User: What surface does this minibinder cover on its target, the CENP-V/GFA domain-containing protein from Phyllobacteriaceae?

Target: MSAHRGGCHCGNIHLTFETGIVPSEMEIRACQCAFCVRHGSRAAADPQGRLIVAVEDEARLHRYRFGLRTADYLICRDCGVYAAAVTTDGEPRAIVIVNALDDRPRFNREPVPMDYDAENKEGRIARRQARWMPVEIRSGLSG

Starting binder: GSAEERIVRRLRRFVKETPDVDYDAVRALANELIDEEMAKNRLSVEEAVDVEFAASRIYREEMRRRERRRGRGR

In silico complex, binder last:
């Protein structure tokens, strides 16, 4: 199990991605929806791993929702980096945006284009519960 | 003191003593120190998250302080 650190550019969002999968063997997913293609985002998750999303100031975190509104897309209001997505229903599950990891060049598999347009809401939720990872979101405003 | 406290003290010194420091430089030093202490089992993942929070706070506090000084002259 290794820990991969990252975050947004200005330091408001910190990421810790824990996985037993070697980065060069990690499946990289490139969702083809209009939001994700505009970001050029590359996503990863390990259902046997976990993600910690630590936010210094939640007022500077944007939780964007669109479409079926089944996930929060976590974007820094200050620097604009899209760092992770988290489910809005059921047990929280997440993907990490590999672009935001410090060792992103080690995650070098060819991204697999993903087209989810045919999914209904129930199917999308089931897929994410199976393929996304446990997540903890914490605030650092104390102290 | 603890590994966390030692790293935080080192980061404060680095930021205060480095002209034109940017957050990337602070983050690079923090990552190096975290990796060293975790490899020696002296810092947990949870404590590393706490160090990352401290690093960003230390940087922001110093940049705010430098911003106030720039408003006072050359």
């Amino acid at each position: 199990m290794s820990a991969h650190r990252g975050g947004c550019h200005c330091g408001n969002i910190h990421l810790t991605f824990e996985t037993g999968i070697v980065p060069s063997e990690m499946e990289i997913r490139a969702c083809q929806c209009a939001f994700c293609v505009r970001h050029g985002s590359r996503a990863a998750a390990d259902p046997q791993g976990r993600l910690i999303v630590a936010v210094e100031d939640e007022a500077r975190l944007h939780r964007y929702r669109f479409g079926l509104r089944t996930a929060d897309y976590l974007i820094c209001r200050d620097c604009g980096v899209y760092a992770a997505a988290v489910t809005t229903d059921g047990e929280p599950r997440a993907i990490v945006i590999v672009n935001a990891l410090d060792d992103r060049p080690r995650f070098n598999r060819e991204p697999v284009p993903m087209d989810y347009d045919a999914e209904n809401k129930e199917g999308r939720i089931a897929r994410r519960q199976a393929r996304w990872m446990p997540v903890e979101i914490r605030s650092g405003l104390s102290g | 003191g603890s590994a966390e406290e030692r790293i935080v003290r080192r980061l404060r010194r680095f930021v205060k003593e480095t002209p034109d420091v940017d957050y990337d430089a602070v983050r690079a030093l923090a990552n190096e120190l975290i990796d060293e202490e975790m490899a020696k089992n002296r810092l947990s993942v949870e404590e590393a998250v706490d160090v990352e929070f401290a690093a960003s706070r230390i940087y922001r506090e110093e940049m705010r302080r430098r911003e106030r000084r720039r408003g006072r002259g050359r």

Reply: The site spans strands carrying target R5, H14, I52, A54 and R138, and loops carrying C10, G11, E56 and D102. All structures and binding effects here are computed, not measured.

User: The first trial is D35W, in binder helix 2. Is the prediction stronger binding, weaker binding or no change?

Reply: Weaker binding. Neither the starting binder nor the variant is placed reliably on the target, so contacts cannot explain it. The start remains the parent sequence, on which the next change is made.

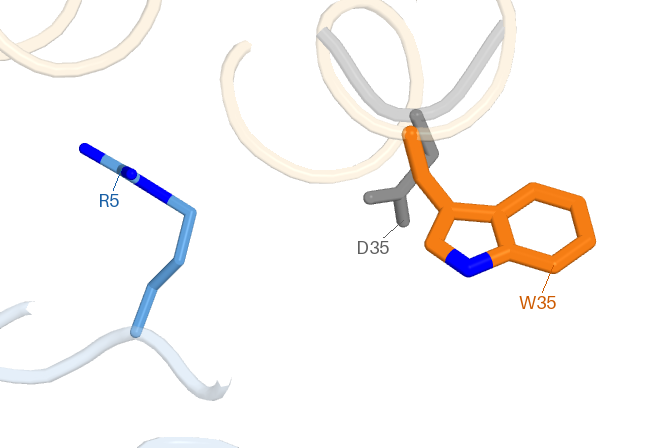
D35W near target R5, with the old side chain gray, the new one orange and target residues blue. Dashes in these pictures mark polar contacts in a single prediction; the text counts only contacts that most of the models share.

User: Would a variant with V49K and F53E, in helix 3, outcompete the parent sequence?

Reply: No, it is predicted to lose, and its placement is also uncertain. Charging these hydrophobic positions may remove useful packing surface, but neither change can be blamed alone.

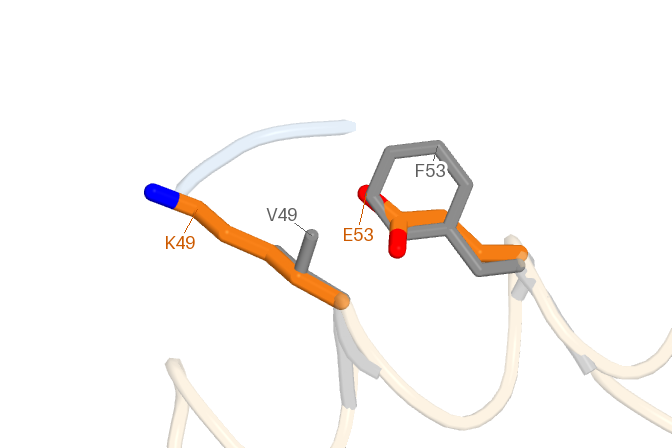
V49K and F53E, with the old binder laid onto the new pose and no target residue near enough to draw.

User: Does N31Q in helix 2 with D50R in helix 3 improve binding, or is it a liability?

Reply: It's a predicted liability. One change lengthens an amide and the other reverses a charge, but without a dependable pose the cause stays open.

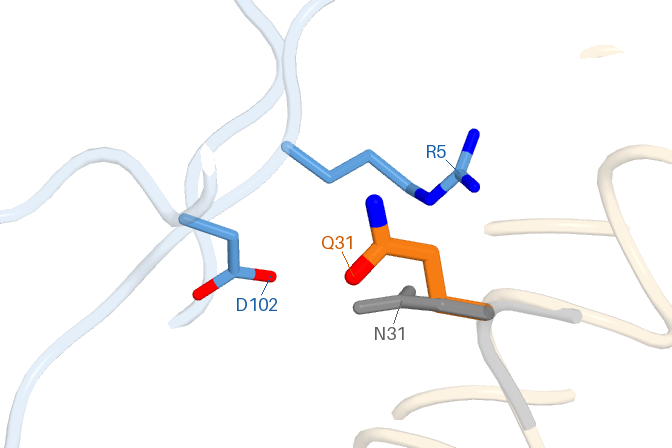
N31Q, with target R5 and D102.

User: How does D50G sort: stronger, weaker or no change?

Reply: Essentially no change in predicted binding. Removing the acidic side chain leaves the docking unresolved, and the change is not kept.

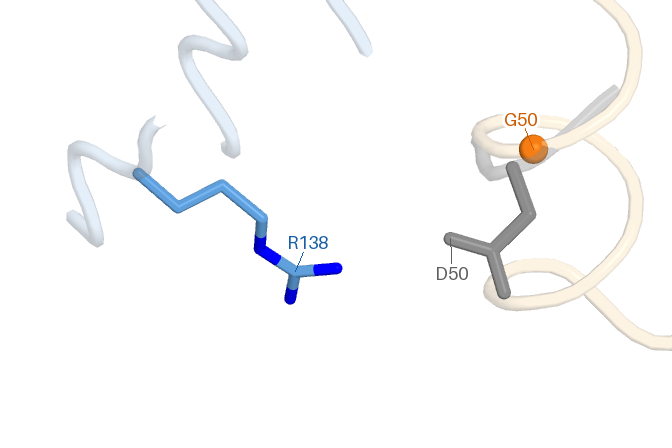
D50G, with target R138.

User: Would E46D with F53N, both in helix 3, beat the parent sequence?

Reply: No, it is expected to lose. The pair shortens an acid and trades an aromatic ring for a small amide, with no trustworthy contacts to explain the loss.

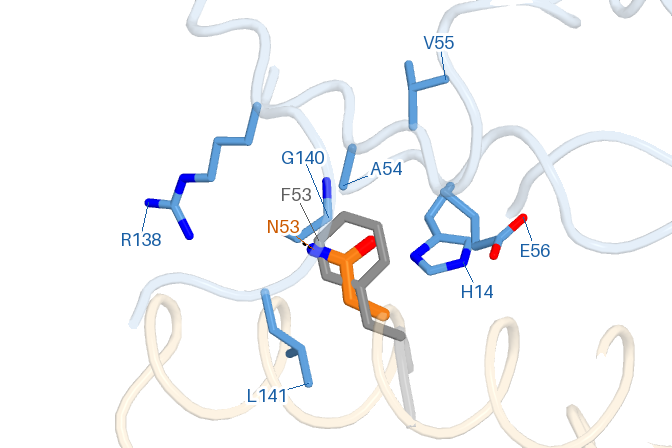
F53N, with target H14, A54, E56 and R138.

User: Do Y23S and D35Q, in helix 2, help or hurt?

Reply: Together they hurt predicted binding. A ring and a negative charge disappear, but the binder still has no settled position, so the reason is unclear.

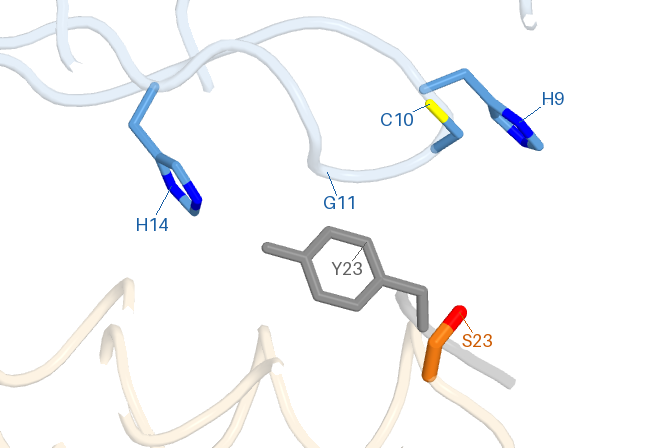
Y23S, with target H9, C10, G11 and H14.

User: Sort E46D with F53L: stronger binder, weaker binder or no change?

Reply: Neither old residue has reliable contacts to lose. The prediction is a far stronger binder, and this becomes the parent sequence. The binder now docks in a defined way, with D46 forming a salt bridge to target R138 and L53 resting against target A54 and E56.

The earlier E46D and F53N variant differs from this one only at position 53, so leucine matters, probably as a compact hydrophobic partner for target A54. What E46D adds is unknown.

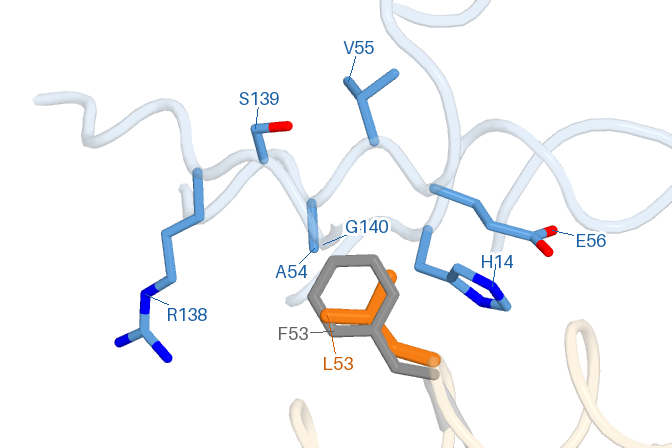
F53L, with target H14, A54, E56 and R138.

User: L53Y replaces that leucine against target A54 and E56. Would it outcompete the new parent sequence?

Reply: No, it is predicted to lose by a wide margin, and the defined pose disappears. A rigid ring tipped with a hydroxyl may be too bulky for this spot.

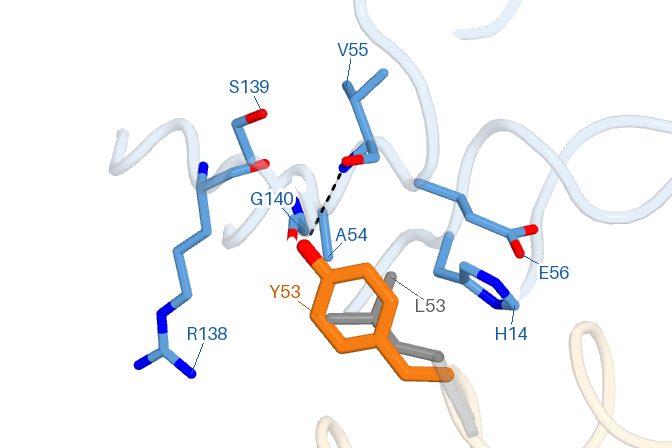
L53Y, with target H14, A54, E56 and G140.

User: Binder S56, in helix 3, lies against target G11 and hydrogen-bonds to its backbone and to target H14 and E56. Is S56F an improvement or a liability?

Reply: A predicted liability. Phenylalanine touches target G11 and E56 but cannot make serine's hydrogen bonds. Binder R57 gains a salt bridge to target E56, while binder R27 loses target G6 and binder E52 loses its backbone hydrogen bond to target H14. A small polar residue seems to fit better.

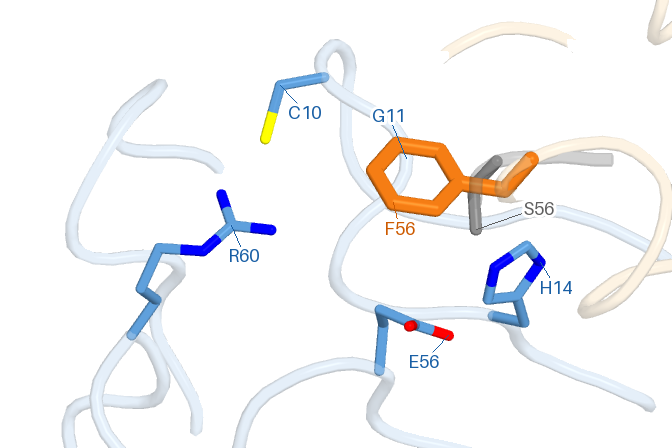
S56F, with target C10, G11, H14 and E56.

User: Binder D35 forms a salt bridge with target R5, and binder S56 has those hydrogen bonds. Is D35L with S56E stronger, weaker or unchanged?

Reply: Far weaker in the prediction, with no reliable docking. Leucine cannot pair with arginine's charge, and the new glutamate may repel target E56. Either change or both could be responsible.

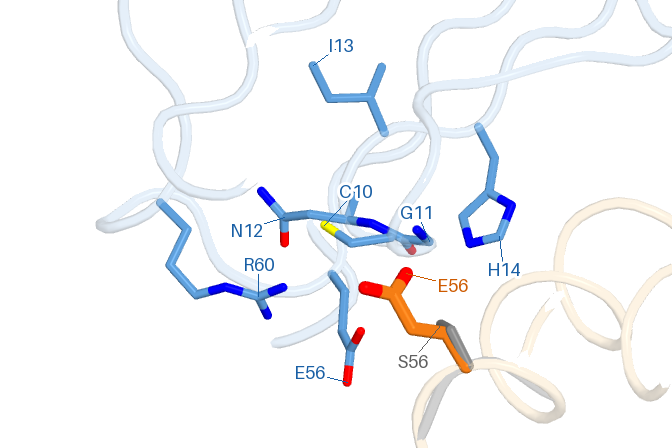
S56E, with the variant laid onto the earlier design's pose, near target G11, H14, E56 and R60.

User: Binder R27, in helix 2, touches target G6, hydrogen-bonds to its backbone and forms a salt bridge with target D102. Would R27L win against the parent sequence?

Reply: No, it is expected to lose heavily. Leucine finds no lasting contact, and hydrogen bonds also vanish between binder N31 and target D102 and between binder S56 and target E56. Arginine's reach and charge probably anchor this helix and help align the rest.

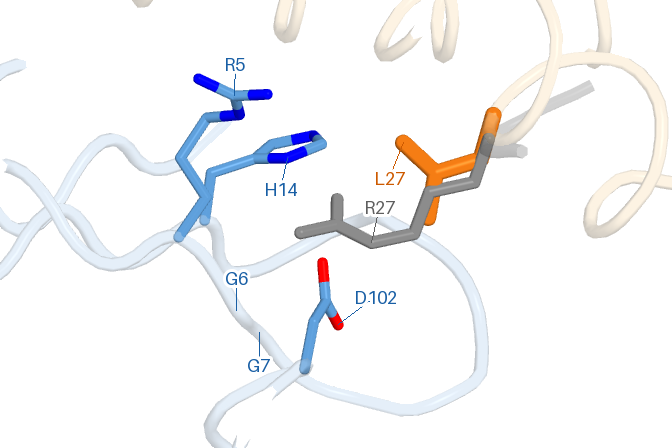
R27L, with target R5, G6, G7 and D102.

User: Binder E52, in helix 3, lies against target R5 and H14, with a salt bridge to the former and a backbone hydrogen bond to the latter. Does E52M improve binding, or is it a liability?

Reply: It improves predicted binding and joins the parent sequence. Methionine gives up the salt bridge but keeps the packing and backbone bond with target H14. The contacts alone don't explain the gain. Perhaps a flexible nonpolar chain costs less to bury than a carboxylate, especially as target R5 has another partner in binder D35.

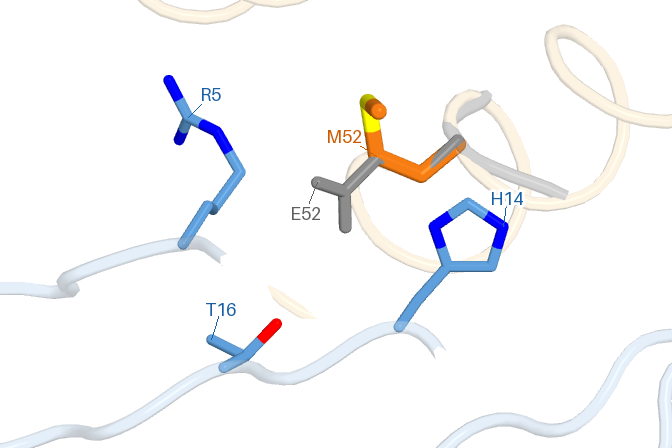
E52M, with target R5, H14 and T16.

User: Binder Y23, in helix 2, covers target C10 and G11. Where does Y23G fall: stronger, weaker or no change?

Reply: Weaker, as modelled. Glycine makes no consistent contact, so the loop likely loses useful cover. Its flexibility may also loosen the helix.

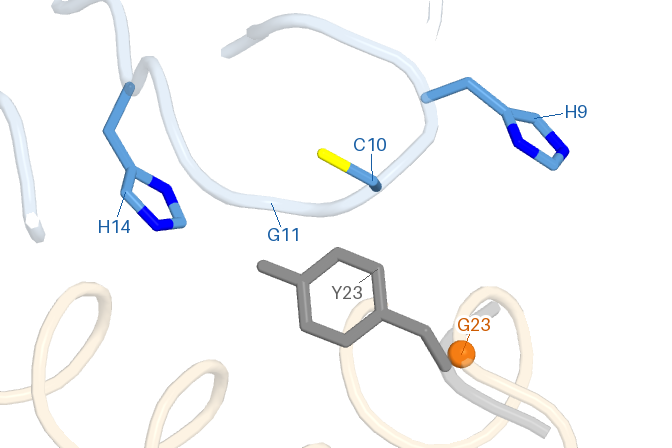
Y23G, with target H9, C10, G11 and H14.

User: Binder L53 now nestles among target H14, A54, E56 and G140. Would L53F outcompete the parent sequence?

Reply: No, restoring phenylalanine is predicted to lose. It keeps those neighbors and adds target V55, but packing is lost between binder V49 and target R138 and between binder R60 and target E56. Binder S56 also loses its bond to the target G11 backbone. The ring may crowd the helix out of position, which would fit the tyrosine result too.

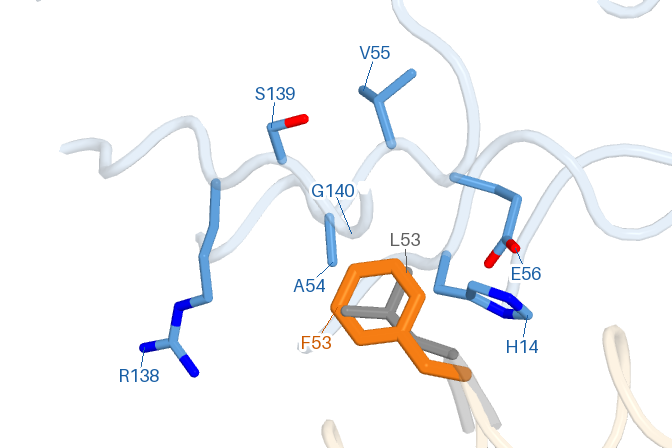
L53F, with target H14, A54, V55, E56 and G140.

User: Binder R60, in helix 3, leans on target E56 and forms a salt bridge with it, though the target's own positive R60 is close. Is R60P a help or a liability?

Reply: A computed liability. Proline has no stable contact, and binder M52 and S56 lose their hydrogen bonds to the target. New contacts from binder Y23, D46 and R57 to target H9, R138 and E56, respectively, don't compensate. Proline probably distorts the helix as well as removing the charge pair.

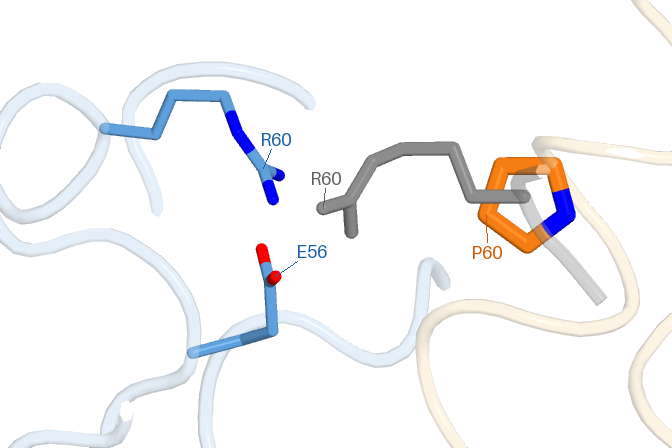
Binder R60P, with target E56 and R60.

User: Binder V49, in helix 3, sits against target I52 and R138. Is V49I stronger, weaker or no different?

Reply: Predicted binding is about the same, so valine stays. Isoleucine touches target T16 and I52, while binder M52 loses its backbone bond to target H14 and binder R60 its packing against target E56. The extra methyl group seems to rearrange contacts without a net gain.

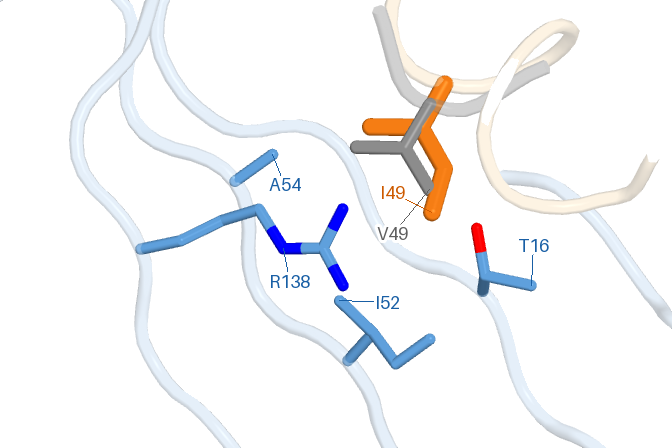
V49I, with target T16, I52, A54 and R138.

User: Binder M52 rests on target H14 and bonds to it through the backbone, and binder S56 hydrogen-bonds to target G11 and H14. Would M52D with S56W beat the parent sequence?

Reply: No, it is predicted to fall far behind. Aspartate touches and hydrogen-bonds to target H14, tryptophan meets target C10, G11 and E56, and binder R57 pairs with target E56. However, binder V49 loses target R138, and binder L53 and R60 lose their packing against target E56. Burying an acid and wedging in a large ring could both be costly, and this trial cannot separate them.

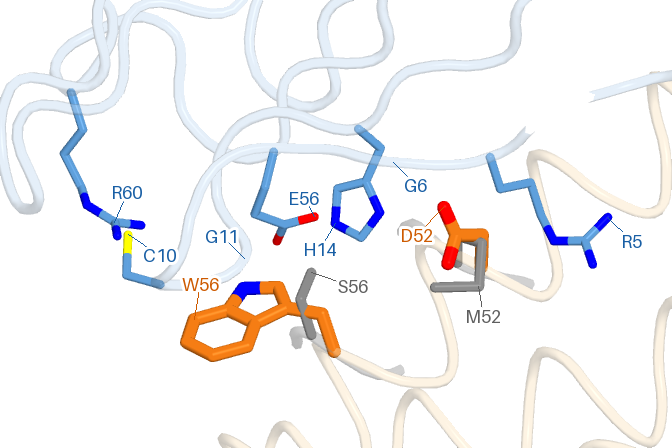
M52D and S56W, with target R5, C10, G11, H14 and E56.

User: Y23F alters the binder ring covering target C10 and G11. Does it improve binding or impair it?

Reply: It improves modelled binding and is carried into the parent sequence. Phenylalanine keeps both neighbors and also reaches target H14. Taken with the glycine result, this suggests that the ring is the useful part and settles better without its hydroxyl.

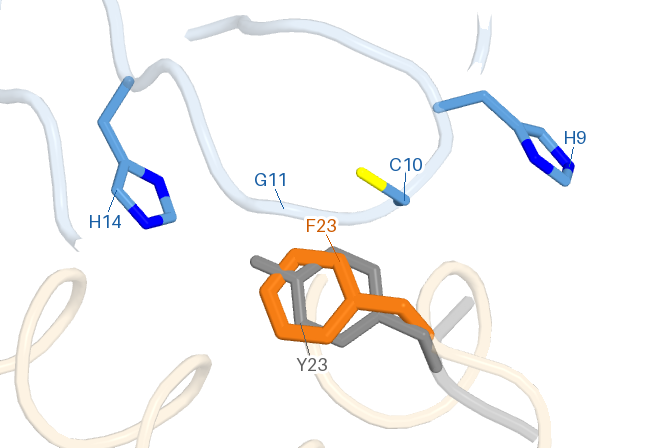
Y23F, with target H9, C10, G11 and H14.

User: Binder R57, in helix 3, only grazes target E56 and G140. Does R57A sort as stronger, weaker or no change?

Reply: No appreciable change is predicted, so arginine stays. Alanine just brushes target E56, while binder L53 gains contact with target H14 and binder S56 a hydrogen bond to target E56. Position 57 appears peripheral.

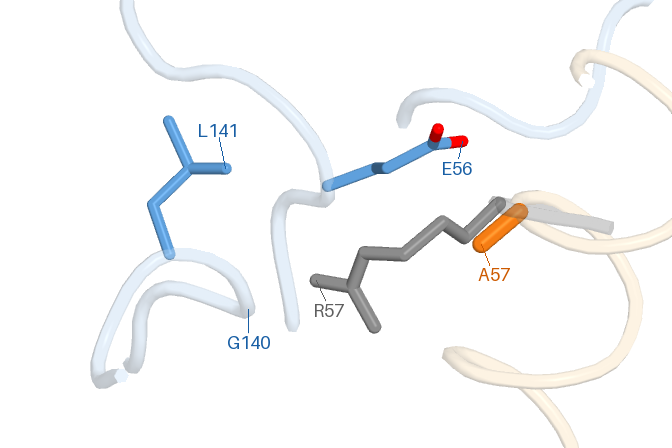
R57A, with target E56, G140 and L141.

User: Which design comes out best overall?

Reply: The one carrying Y23F, E46D, E52M and F53L. It is predicted to bind far better than the start, with a confidently modelled interface.

Final binder: GSAEERIVRRLRRFVKETPDVDFDAVRALANELIDEEMAKNRLSVDEAVDVMLAASRIYREEMRRRERRRGRGR

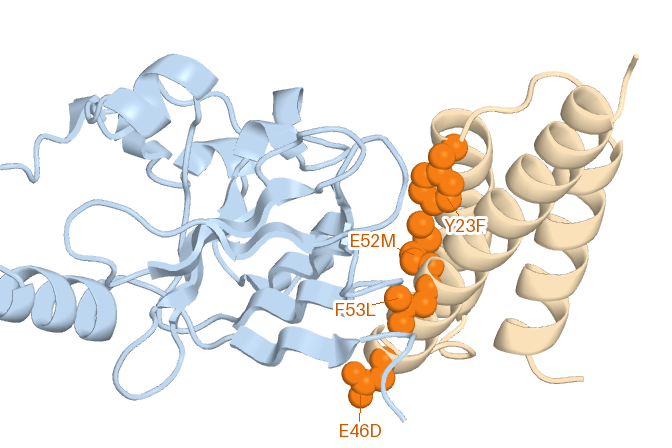
The whole final complex, with the target pale blue, the binder pale orange and side chains that differ from the start as orange spheres.

User: What does this target want from a binder?

Reply: On binder helix 2, the predictions favor phenylalanine at 23 over target C10, G11 and H14, and arginine at 27, which in the final model pairs with target D102 and bonds to the target C8 backbone. Binder N31 hydrogen-bonds to target R5 and D102, while binder I34 and D35 meet target R5 through packing and charge, though no trial isolates their value in this pose.

On helix 3, they favor methionine at 52 against target H14, leucine at 53 against target A54, E56 and G140, and valine or isoleucine at 49 against target I52. Polar contacts flank that nonpolar stretch: binder D46 pairs with target R138, the small binder S56 hydrogen-bonds to target G11 and H14, and binder R60 pairs with target E56.

The predictions disfavor aromatic rings at binder 53 or 56, glycine at 23, leucine in place of arginine at 27, and proline at 60.